# Tuning an antibody Fv against a DUF1795 protein

The target is a DUF1795 domain-containing protein from Deinococcus: MVVAPGTPPPAVLQLFFAPYQSEGNGTAALKEFIGGVEESLTGGGQATLKRISSRPRTVGGIKGTERLYNLTLNANGAVVRLQYWYGLSKRNLLSVQFTTGPATSASQKTVFDKTLSSLKIK

The starting Fv, with its heavy chain (HC) and light chain (LC) each numbered sequentially: VH: EVQLQQSGAELVKPGASVKLSCKASGYTFTYYNMHWVKQRPGRGLEWIGRIDPKNGDTKYNLKFKSKATLTVDKPSSTAYMQLSSLTSEDSAVYYCARIYNLLGEVDEYWGQGTTLTVSS VL: QAVVTQESALTTSPGETVTLTCRSSTGAVLIYRNVNWVQEKPRHLFTGLIGGTTNRVPGVPARFSGSLIGNKAALTITGAQTEDEAIYFCALLYRKQWVFGGGTKLTVL

A model of the two together, with the target as the first chain:
């Protein structure tokens, strides 16, 4: 039974791969995807998302965008740190998502950054 | 056990206002938003809005922005919805619901509904 | 404004697999568009089934699953039972507002 919302999750790495159906080069589809991910992270007003940074980053040969976020859980003020990358390869929306608690160690961040730098996307 | 107990049926005249209640138990009231939903026969469900009980912050469906006012009373763990300037279109069953989806955790509980009849 | 469309009615038989769908007028339904599924039984008995498009609410039988199929969200009942006869609504979170579909009446014969 979930007793208290807002308990920070353990460090998690998730990969998303989703085709999109719209025509064109997919730039609009990618922007919509990023916006939708950011909206879903708030749980319909149950958490507050603050974008800390947004920068270009190439992962697996694919130019994309890396965004760092703090997600504050409204119930108790706990902060979850998110390091997300978003990319577009041909007709696929891609995301690599790293979620950590407030006490993220430097070694966890280093492993994630090395993982991103080493990814190969066919 | 999570329970949402709603107030009893209301029969009111056009032009009046009514205040419906939803008493929550079995959980920490301020940890979860409370949602309100309208159901008319053959018309499905319409989301009215939600309130954060911790600070009173609200979000409304634009259709209901001038019709509904959501409030809470934290000591009694009770959410309220006031409906104003009632017309026959407001005759419906109204539900409160605790809907939660954050960081992969989900839960959802509904009240039993309150029937509102607006009749001249 | 977003319009969410569901099949008005579907019929299945006990033991069969049935899939209900949920489509948004604003485009493809993706995992980031938070989709909830709720069951209504007689006398206004509402039971949440799925939240976050794929996550089963605790206590919901395993025969219920949520997914994305093409441009739609889907609720699949694997091995339908007679007590699954009900009205099923989806709700889509769009621009911080929940938008409900019109509901699907499932008949199990």

Every structure and binding effect described here is computed, and none has been measured.

## Step 1: HC Y31D

Q: What happens when HC Y31D replaces an aromatic ring in CDR-H1 with a short acid?

A: Predicted affinity is about the same, so the starting design remains the incumbent. HC Tyr31 lies against target Ala4, Pro5 and Ala75, and aspartate keeps the latter two. HC Lys54 trades its hydrogen bond to the target Asn74 backbone for contact with Ala75. The ring seems dispensable in this setting.

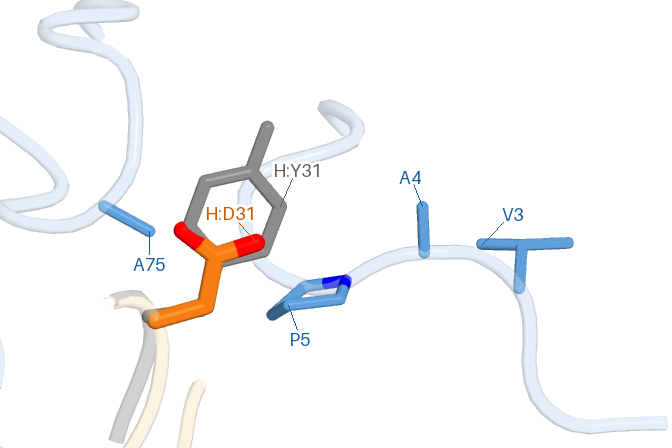
HC Y31D, with the old side chain gray, the new one orange, and target Val3, Ala4, Pro5 and Ala75 blue. Each close-up shows one of several predicted models, with close polar atoms joined by dashes; the discussion ignores those that don't recur across predictions.

## Step 2: LC I31G

Q: How does the design respond when LC I31G removes a CDR-L1 side chain?

A: Predicted affinity hardly moves, and the incumbent stays. LC Ile31 rests on Phe16 in a target strand, which glycine only grazes. That hydrophobic contact apparently contributes little here.

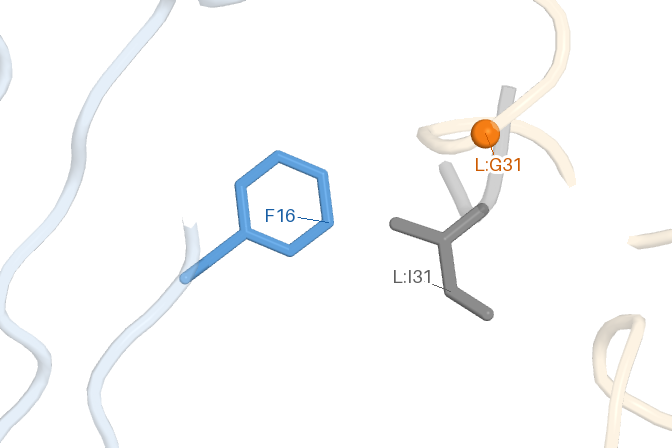
LC I31G beside target Phe16.

## Step 3: HC Y31F

Q: What if HC Y31F keeps the ring and drops its hydroxyl?

A: Predicted affinity is essentially unchanged, and the mutation is set aside. Like aspartate, phenylalanine touches target Pro5 and Ala75 but loses Ala4. When such different side chains fare alike, the position probably has some latitude.

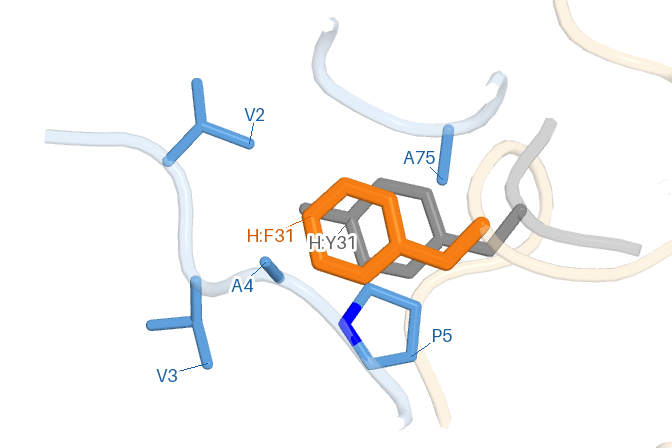
HC Y31F near target Ala4, Pro5 and Ala75.

## Step 4: HC K54R and HC L102W

Q: What comes of pairing HC K54R in CDR-H2 with HC L102W in CDR-H3?

A: Predicted affinity is higher, and this design becomes the incumbent. HC Arg54 keeps lysine's hydrogen bond to the target Asn74 backbone and adds packing against Asn74 and Ala75. Where HC Leu102 meets target Gln46, Ala47 and Leu73, tryptophan covers Gly6, Ala47, Leu71, Leu73 and Val80. Its broad ring plausibly suits this largely nonpolar surface.

Hydrogen bonds also appear from HC Tyr100 to the target Gly6 backbone, from the HC Asn101 backbone to target Gln46, and from the LC Asn34 backbone to target Ser40. This step alone cannot divide the credit between the mutations.

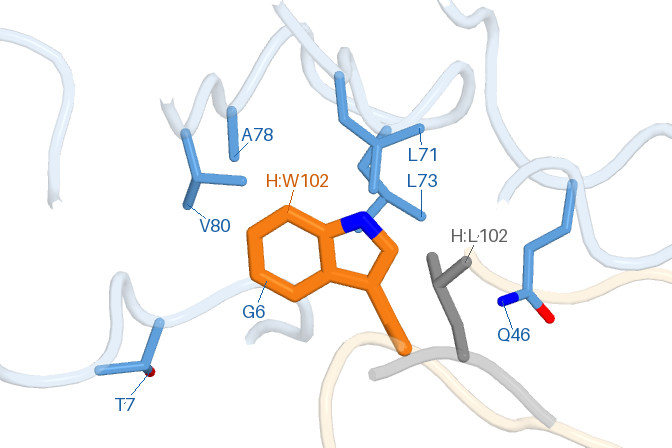
HC L102W among target Gly6, Gln46, Leu71, Leu73 and Val80.

## Step 5: HC Y31N and HC E105R

Q: How does HC Y31N fare alongside HC E105R, a charge reversal in CDR-H3?

A: The pair gives lower predicted affinity and is dropped. HC Asn31 keeps target Pro5 but loses Ala4. HC Glu105 hydrogen-bonds to the target Gly6 backbone, whereas arginine bonds to the backbone of Thr7 and Pro8 and touches Val2 and Pro9.

Meanwhile, HC Tyr100 and Trp102 lose their hold on target Gly6, and the LC Asn34 backbone releases target Ser40. The new contacts may displace more useful ones, though neither mutation is tested alone.

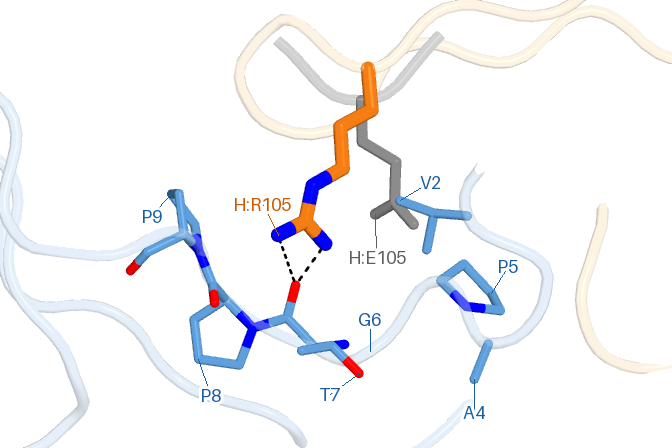
HC E105R along target Val2, Gly6, Thr7, Pro8 and Pro9.

## Step 6: HC Y100Q

Q: What follows when HC Y100Q swaps a CDR-H3 ring for a flexible amide?

A: Predicted affinity is much lower, so tyrosine stays. HC Tyr100 presses against target Pro5 and Gln46 and hydrogen-bonds to the Gly6 backbone, while glutamine only brushes Gln46. HC Tyr31 also loses target Ala4, and LC Asn34 loses hydrogen bonds with target Ser40. Tyrosine probably anchors the loop by offering both a flat face for proline and a hydrogen-bonding group.

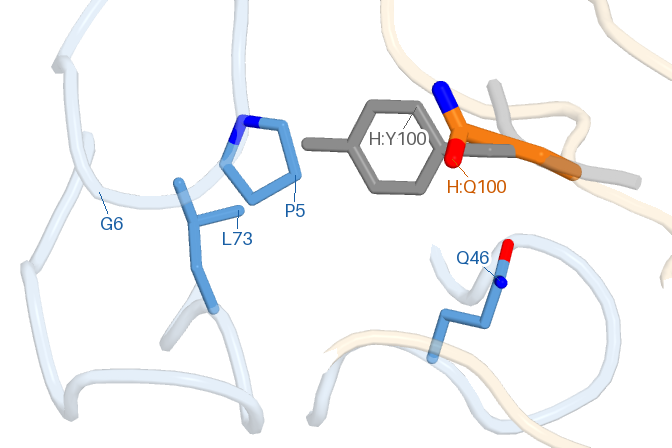
HC Y100Q with target Pro5, Gly6, Gln46 and Leu73.

## Step 7: HC T28R and LC Y32I

Q: What is the effect of HC T28R in CDR-H1 together with LC Y32I in CDR-L1?

A: Predicted affinity stays level, and neither is adopted. Threonine and arginine at HC 28 both scarcely reach target Val2. LC Tyr32 lies along a target helix at Glu32, Phe33, Gly36 and Val37, whereas isoleucine contacts target Phe16 instead. Unless the mutations offset each other, the ring's broad contact brings little net benefit.

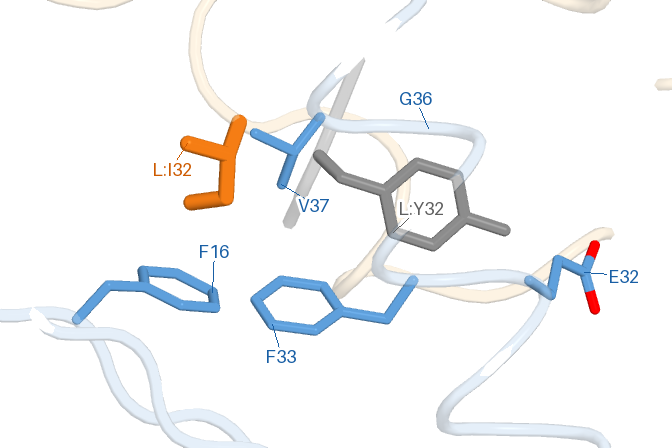
LC Y32I near target Phe16, Glu32, Phe33, Gly36 and Val37.

## Step 8: HC L103V and LC R95I

Q: What do HC L103V in CDR-H3 and LC R95I in CDR-L3 do together?

A: They leave predicted affinity about where it is, and the incumbent stands. HC Leu103 touches target Leu71 and Val80, and the shorter valine keeps only Val80. LC Ile95 lacks the backbone hydrogen bond that arginine makes to target Glu39. LC Asn34 loses bonds to target Ser40, while HC Trp102 picks up target Val79, which may partly compensate.

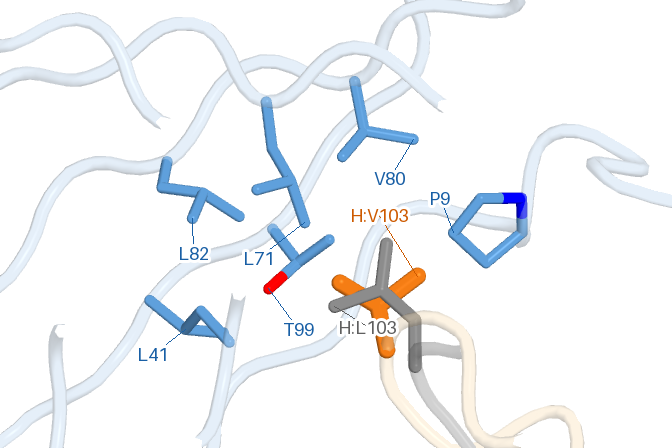
HC L103V facing target Pro9, Leu41, Leu71 and Val80.

## Step 9: HC W102L

Q: What happens if HC W102L restores leucine while HC Arg54 remains?

A: Predicted affinity is lower, so tryptophan is retained. Leucine returns to target Gln46, Ala47 and Leu73, giving up Gly6, Leu71 and Val80. The binder shifts, and the losses include the HC Arg50 hydrogen bond to the target Gly44 backbone. This reversal isolates a contribution from HC Trp102, probably its fuller coverage of the hydrophobic strands.

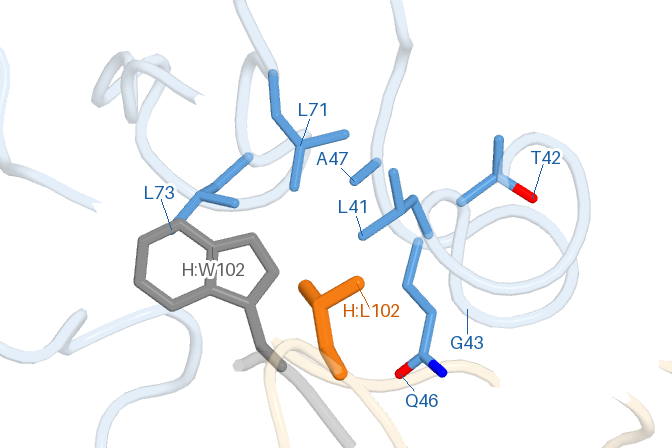
HC W102L beside target Gln46, Ala47, Leu71 and Leu73.

## Step 10: HC Y100G and LC I31F

Q: What results when HC Y100G removes one ring and LC I31F adds another?

A: Predicted affinity is far lower, and both are discarded. In the incumbent, HC Tyr100 engages target Pro5, Gly6 and Gln46, and LC Ile31 touches target Phe16 and Ala18. The variant cannot be placed reliably on the target, so its contacts are unknown. Step 6 makes the missing tyrosine the likelier cause.

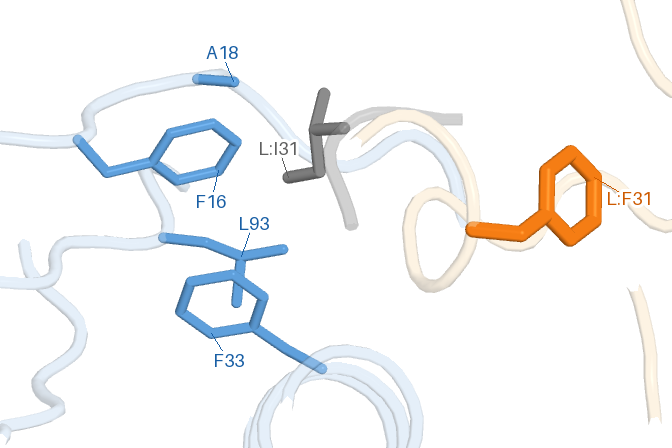
LC I31F, overlaid on the earlier design's pose, with target Phe16, Ala18, Phe33 and Leu93.

## Step 11: HC E105T and LC R95M

Q: How does the design fare when HC E105T and LC R95M each remove a charge?

A: Predicted affinity comes out lower, leaving the incumbent in place. HC Thr105 touches target Val3 instead of bonding to the Gly6 backbone, and LC Met95 loses the backbone bond to target Glu39. As in step 5, replacing HC Glu105 coincides with loss of the bond between HC Tyr100 and target Gly6. Glutamate may help position the loop, but the accompanying mutations leave that uncertain.

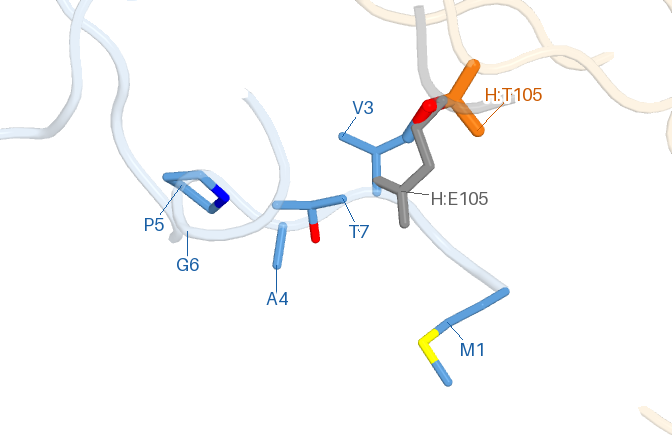
HC E105T near target Val3, Pro5, Gly6 and Thr7.

## Step 12: HC Y100Q and LC Y32K

Q: What if HC Y100Q and LC Y32K replace two tyrosines with flexible polar residues?

A: The result is much lower predicted affinity, and neither is carried forward. The incumbent's tyrosines contact the target's Pro5 loop and its helix around Phe33, respectively, but no dependable arrangement emerges for the variant. HC Y100Q causes a large drop alone, so little can be learned about the lysine.

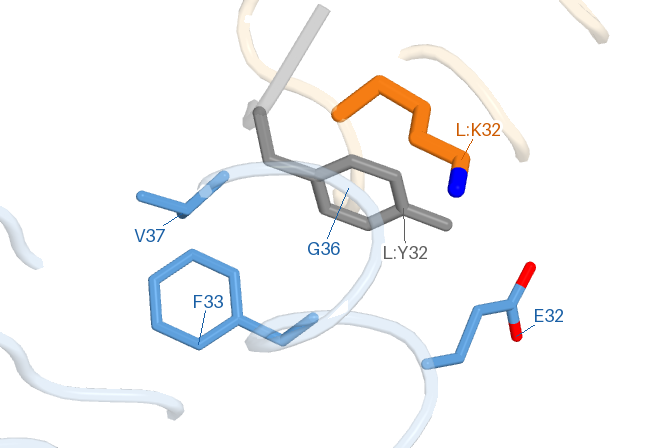
LC Y32K with target Glu32, Phe33, Gly36 and Val37.

## Step 13: HC L103I and LC I31F

Q: How do two hydrophobic exchanges, HC L103I and LC I31F, compare with the incumbent?

A: Predicted affinity is similar, so the incumbent continues. HC Ile103 keeps target Leu71 but loses Val80. LC Phe31 gives up target Phe16 and Ala18 and merely skims Phe17. Both positions appear tolerant, which further implicates the HC mutation in step 10.

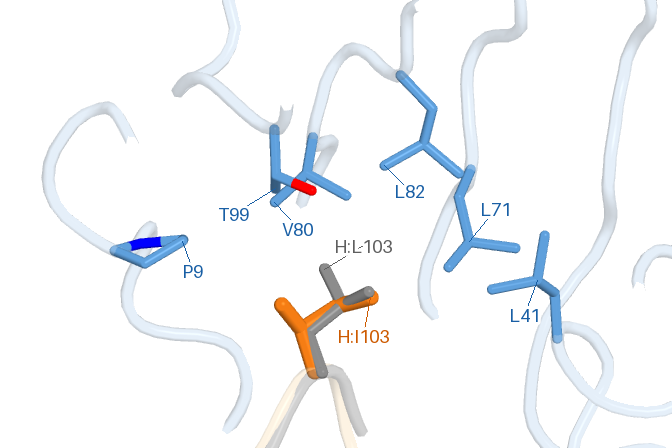
HC L103I facing target Pro9, Leu41, Leu71 and Val80.

## Step 14: LC Y32G

Q: What happens when LC Y32G removes the side chain facing the target helix?

A: Predicted affinity is higher, making this the new incumbent. Tyrosine's packing on target Glu32, Phe33, Gly36 and Val37 gives way to a hydrogen bond between the backbones of LC Gly32 and target Val37. LC Ala28 now meets target Ala29 and Glu32, and LC Val29 also reaches that glutamate, although LC Asn34 loses some bonding to target Ser40.

Glycine's small size and flexibility probably let CDR-L1 settle against the helix. A side chain can make extensive contact while keeping its neighbours away.

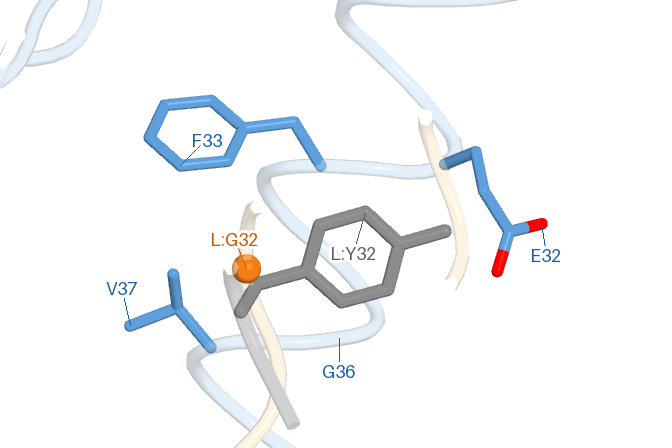
LC Y32G beside target Glu32, Phe33, Gly36 and Val37.

## Step 15: HC Y100D

Q: With LC Gly32 in place, what does the acidic mutation HC Y100D do?

A: It makes predicted affinity far lower and is rejected. The modelled complex is too uncertain to show new contacts. Aspartate presumably lacks the reach and flat surface with which tyrosine spans target Pro5, Gly6 and Gln46.

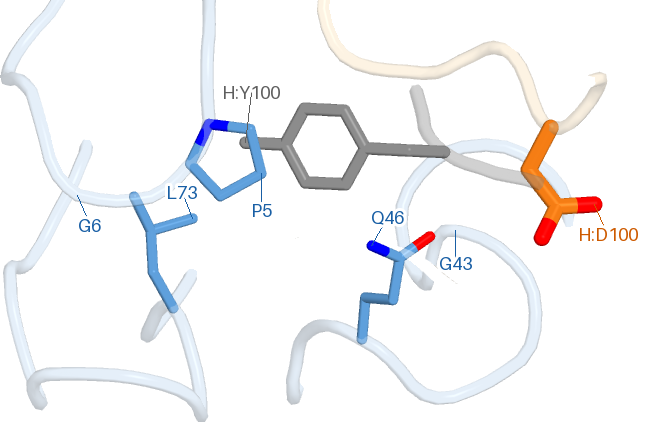
HC Y100D with target Pro5, Gly6, Gln46 and Leu73.

## Step 16: HC Y100Q and HC W102M

Q: What follows when HC Y100Q and HC W102M exchange two CDR-H3 rings for flexible chains?

A: Predicted affinity is much lower, and the incumbent holds. HC Gln100 hydrogen-bonds to target Gln46 but loses Pro5 and Gly6. HC Met102 contacts target Gln46, Ala47 and Leu73, as leucine does, leaving Gly6, Leu71, Thr72 and Val80. The binder moves, and LC Ala28 leaves the helix. Given steps 6 and 9, both mutations may contribute.

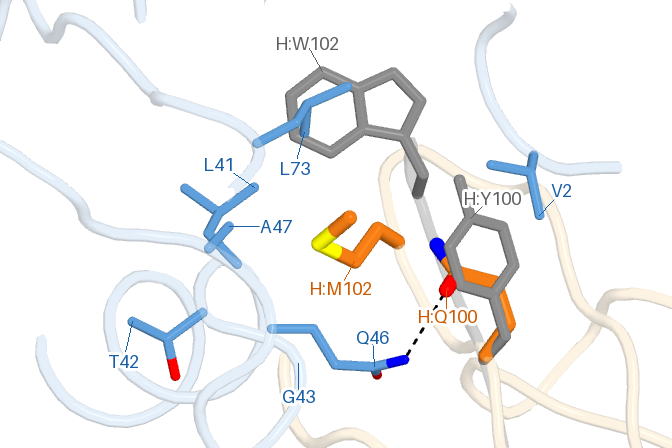
HC W102M and HC Y100Q near target Gly43, Gln46, Ala47 and Leu73.

## Step 17: HC Y31T and LC G32Y

Q: How does HC Y31T combine with LC G32Y, which restores the starting tyrosine?

A: The combination has far lower predicted affinity and is not kept. HC Thr31 loses target Ala4 and Pro5 and only grazes Ala75. LC Tyr32 rests on target Phe33, Gly36 and Val37 in place of glycine's backbone bond. The binder repositions, with HC Tyr32 and Tyr100 losing target Pro5, and the latter its bond to Gly6. Step 14 suggests that the restored tyrosine is partly responsible, while threonine's share is unresolved.

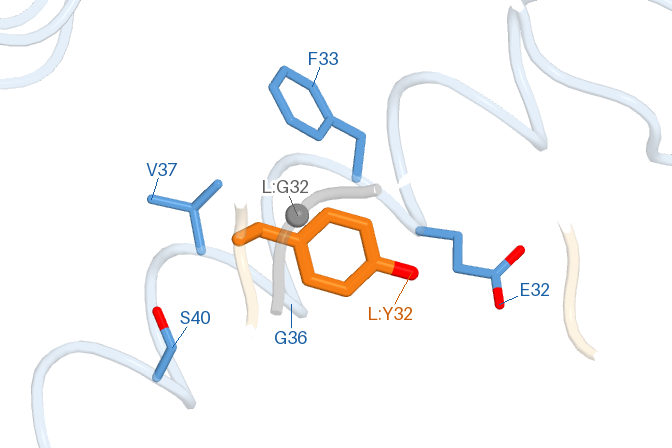
LC G32Y beside target Phe33, Gly36, Val37 and Ser40.

## The resulting design

The best design comes from step 14 and carries HC K54R, HC L102W and LC Y32G. Its predicted affinity is much higher than the starting design's, and its interface is modelled with confidence.

Its sequence is: VH: EVQLQQSGAELVKPGASVKLSCKASGYTFTYYNMHWVKQRPGRGLEWIGRIDPRNGDTKYNLKFKSKATLTVDKPSSTAYMQLSSLTSEDSAVYYCARIYNWLGEVDEYWGQGTTLTVSS VL: QAVVTQESALTTSPGETVTLTCRSSTGAVLIGRNVNWVQEKPRHLFTGLIGGTTNRVPGVPARFSGSLIGNKAALTITGAQTEDEAIYFCALLYRKQWVFGGGTKLTVL

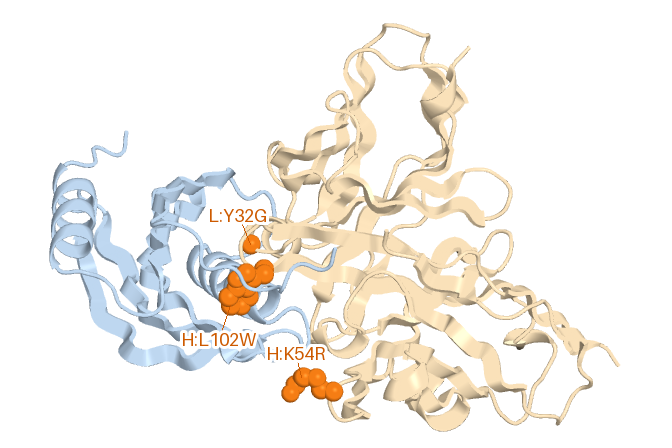
The whole final complex, with the target pale blue, the binder pale orange, and side chains that differ from the start as orange spheres.

## What this target wants

The predictions favor an aromatic core in CDR-H3: tyrosine at HC 100 to span target Pro5, Gly6 and Gln46, and tryptophan at HC 102 to cover target Leu71, Leu73 and Val80. At the target helix, they favor glycine at LC 32, which seems to let the loop itself approach. HC Arg54 fits beside target Asn74 and Ala75, though its separate benefit is unestablished.

There appears to be more freedom at HC 28 and LC 31, and among the aliphatic residues tried at HC 103. HC 31 accepts aspartate or phenylalanine in the starting design, while asparagine and threonine appear only in pairs with lower predicted affinity. Replacements of HC Glu105 likewise appear only in such pairs, so keeping it is the cautious choice. Above all, the predictions argue against replacing HC Tyr100, shrinking HC Trp102 or returning a bulky ring to LC 32.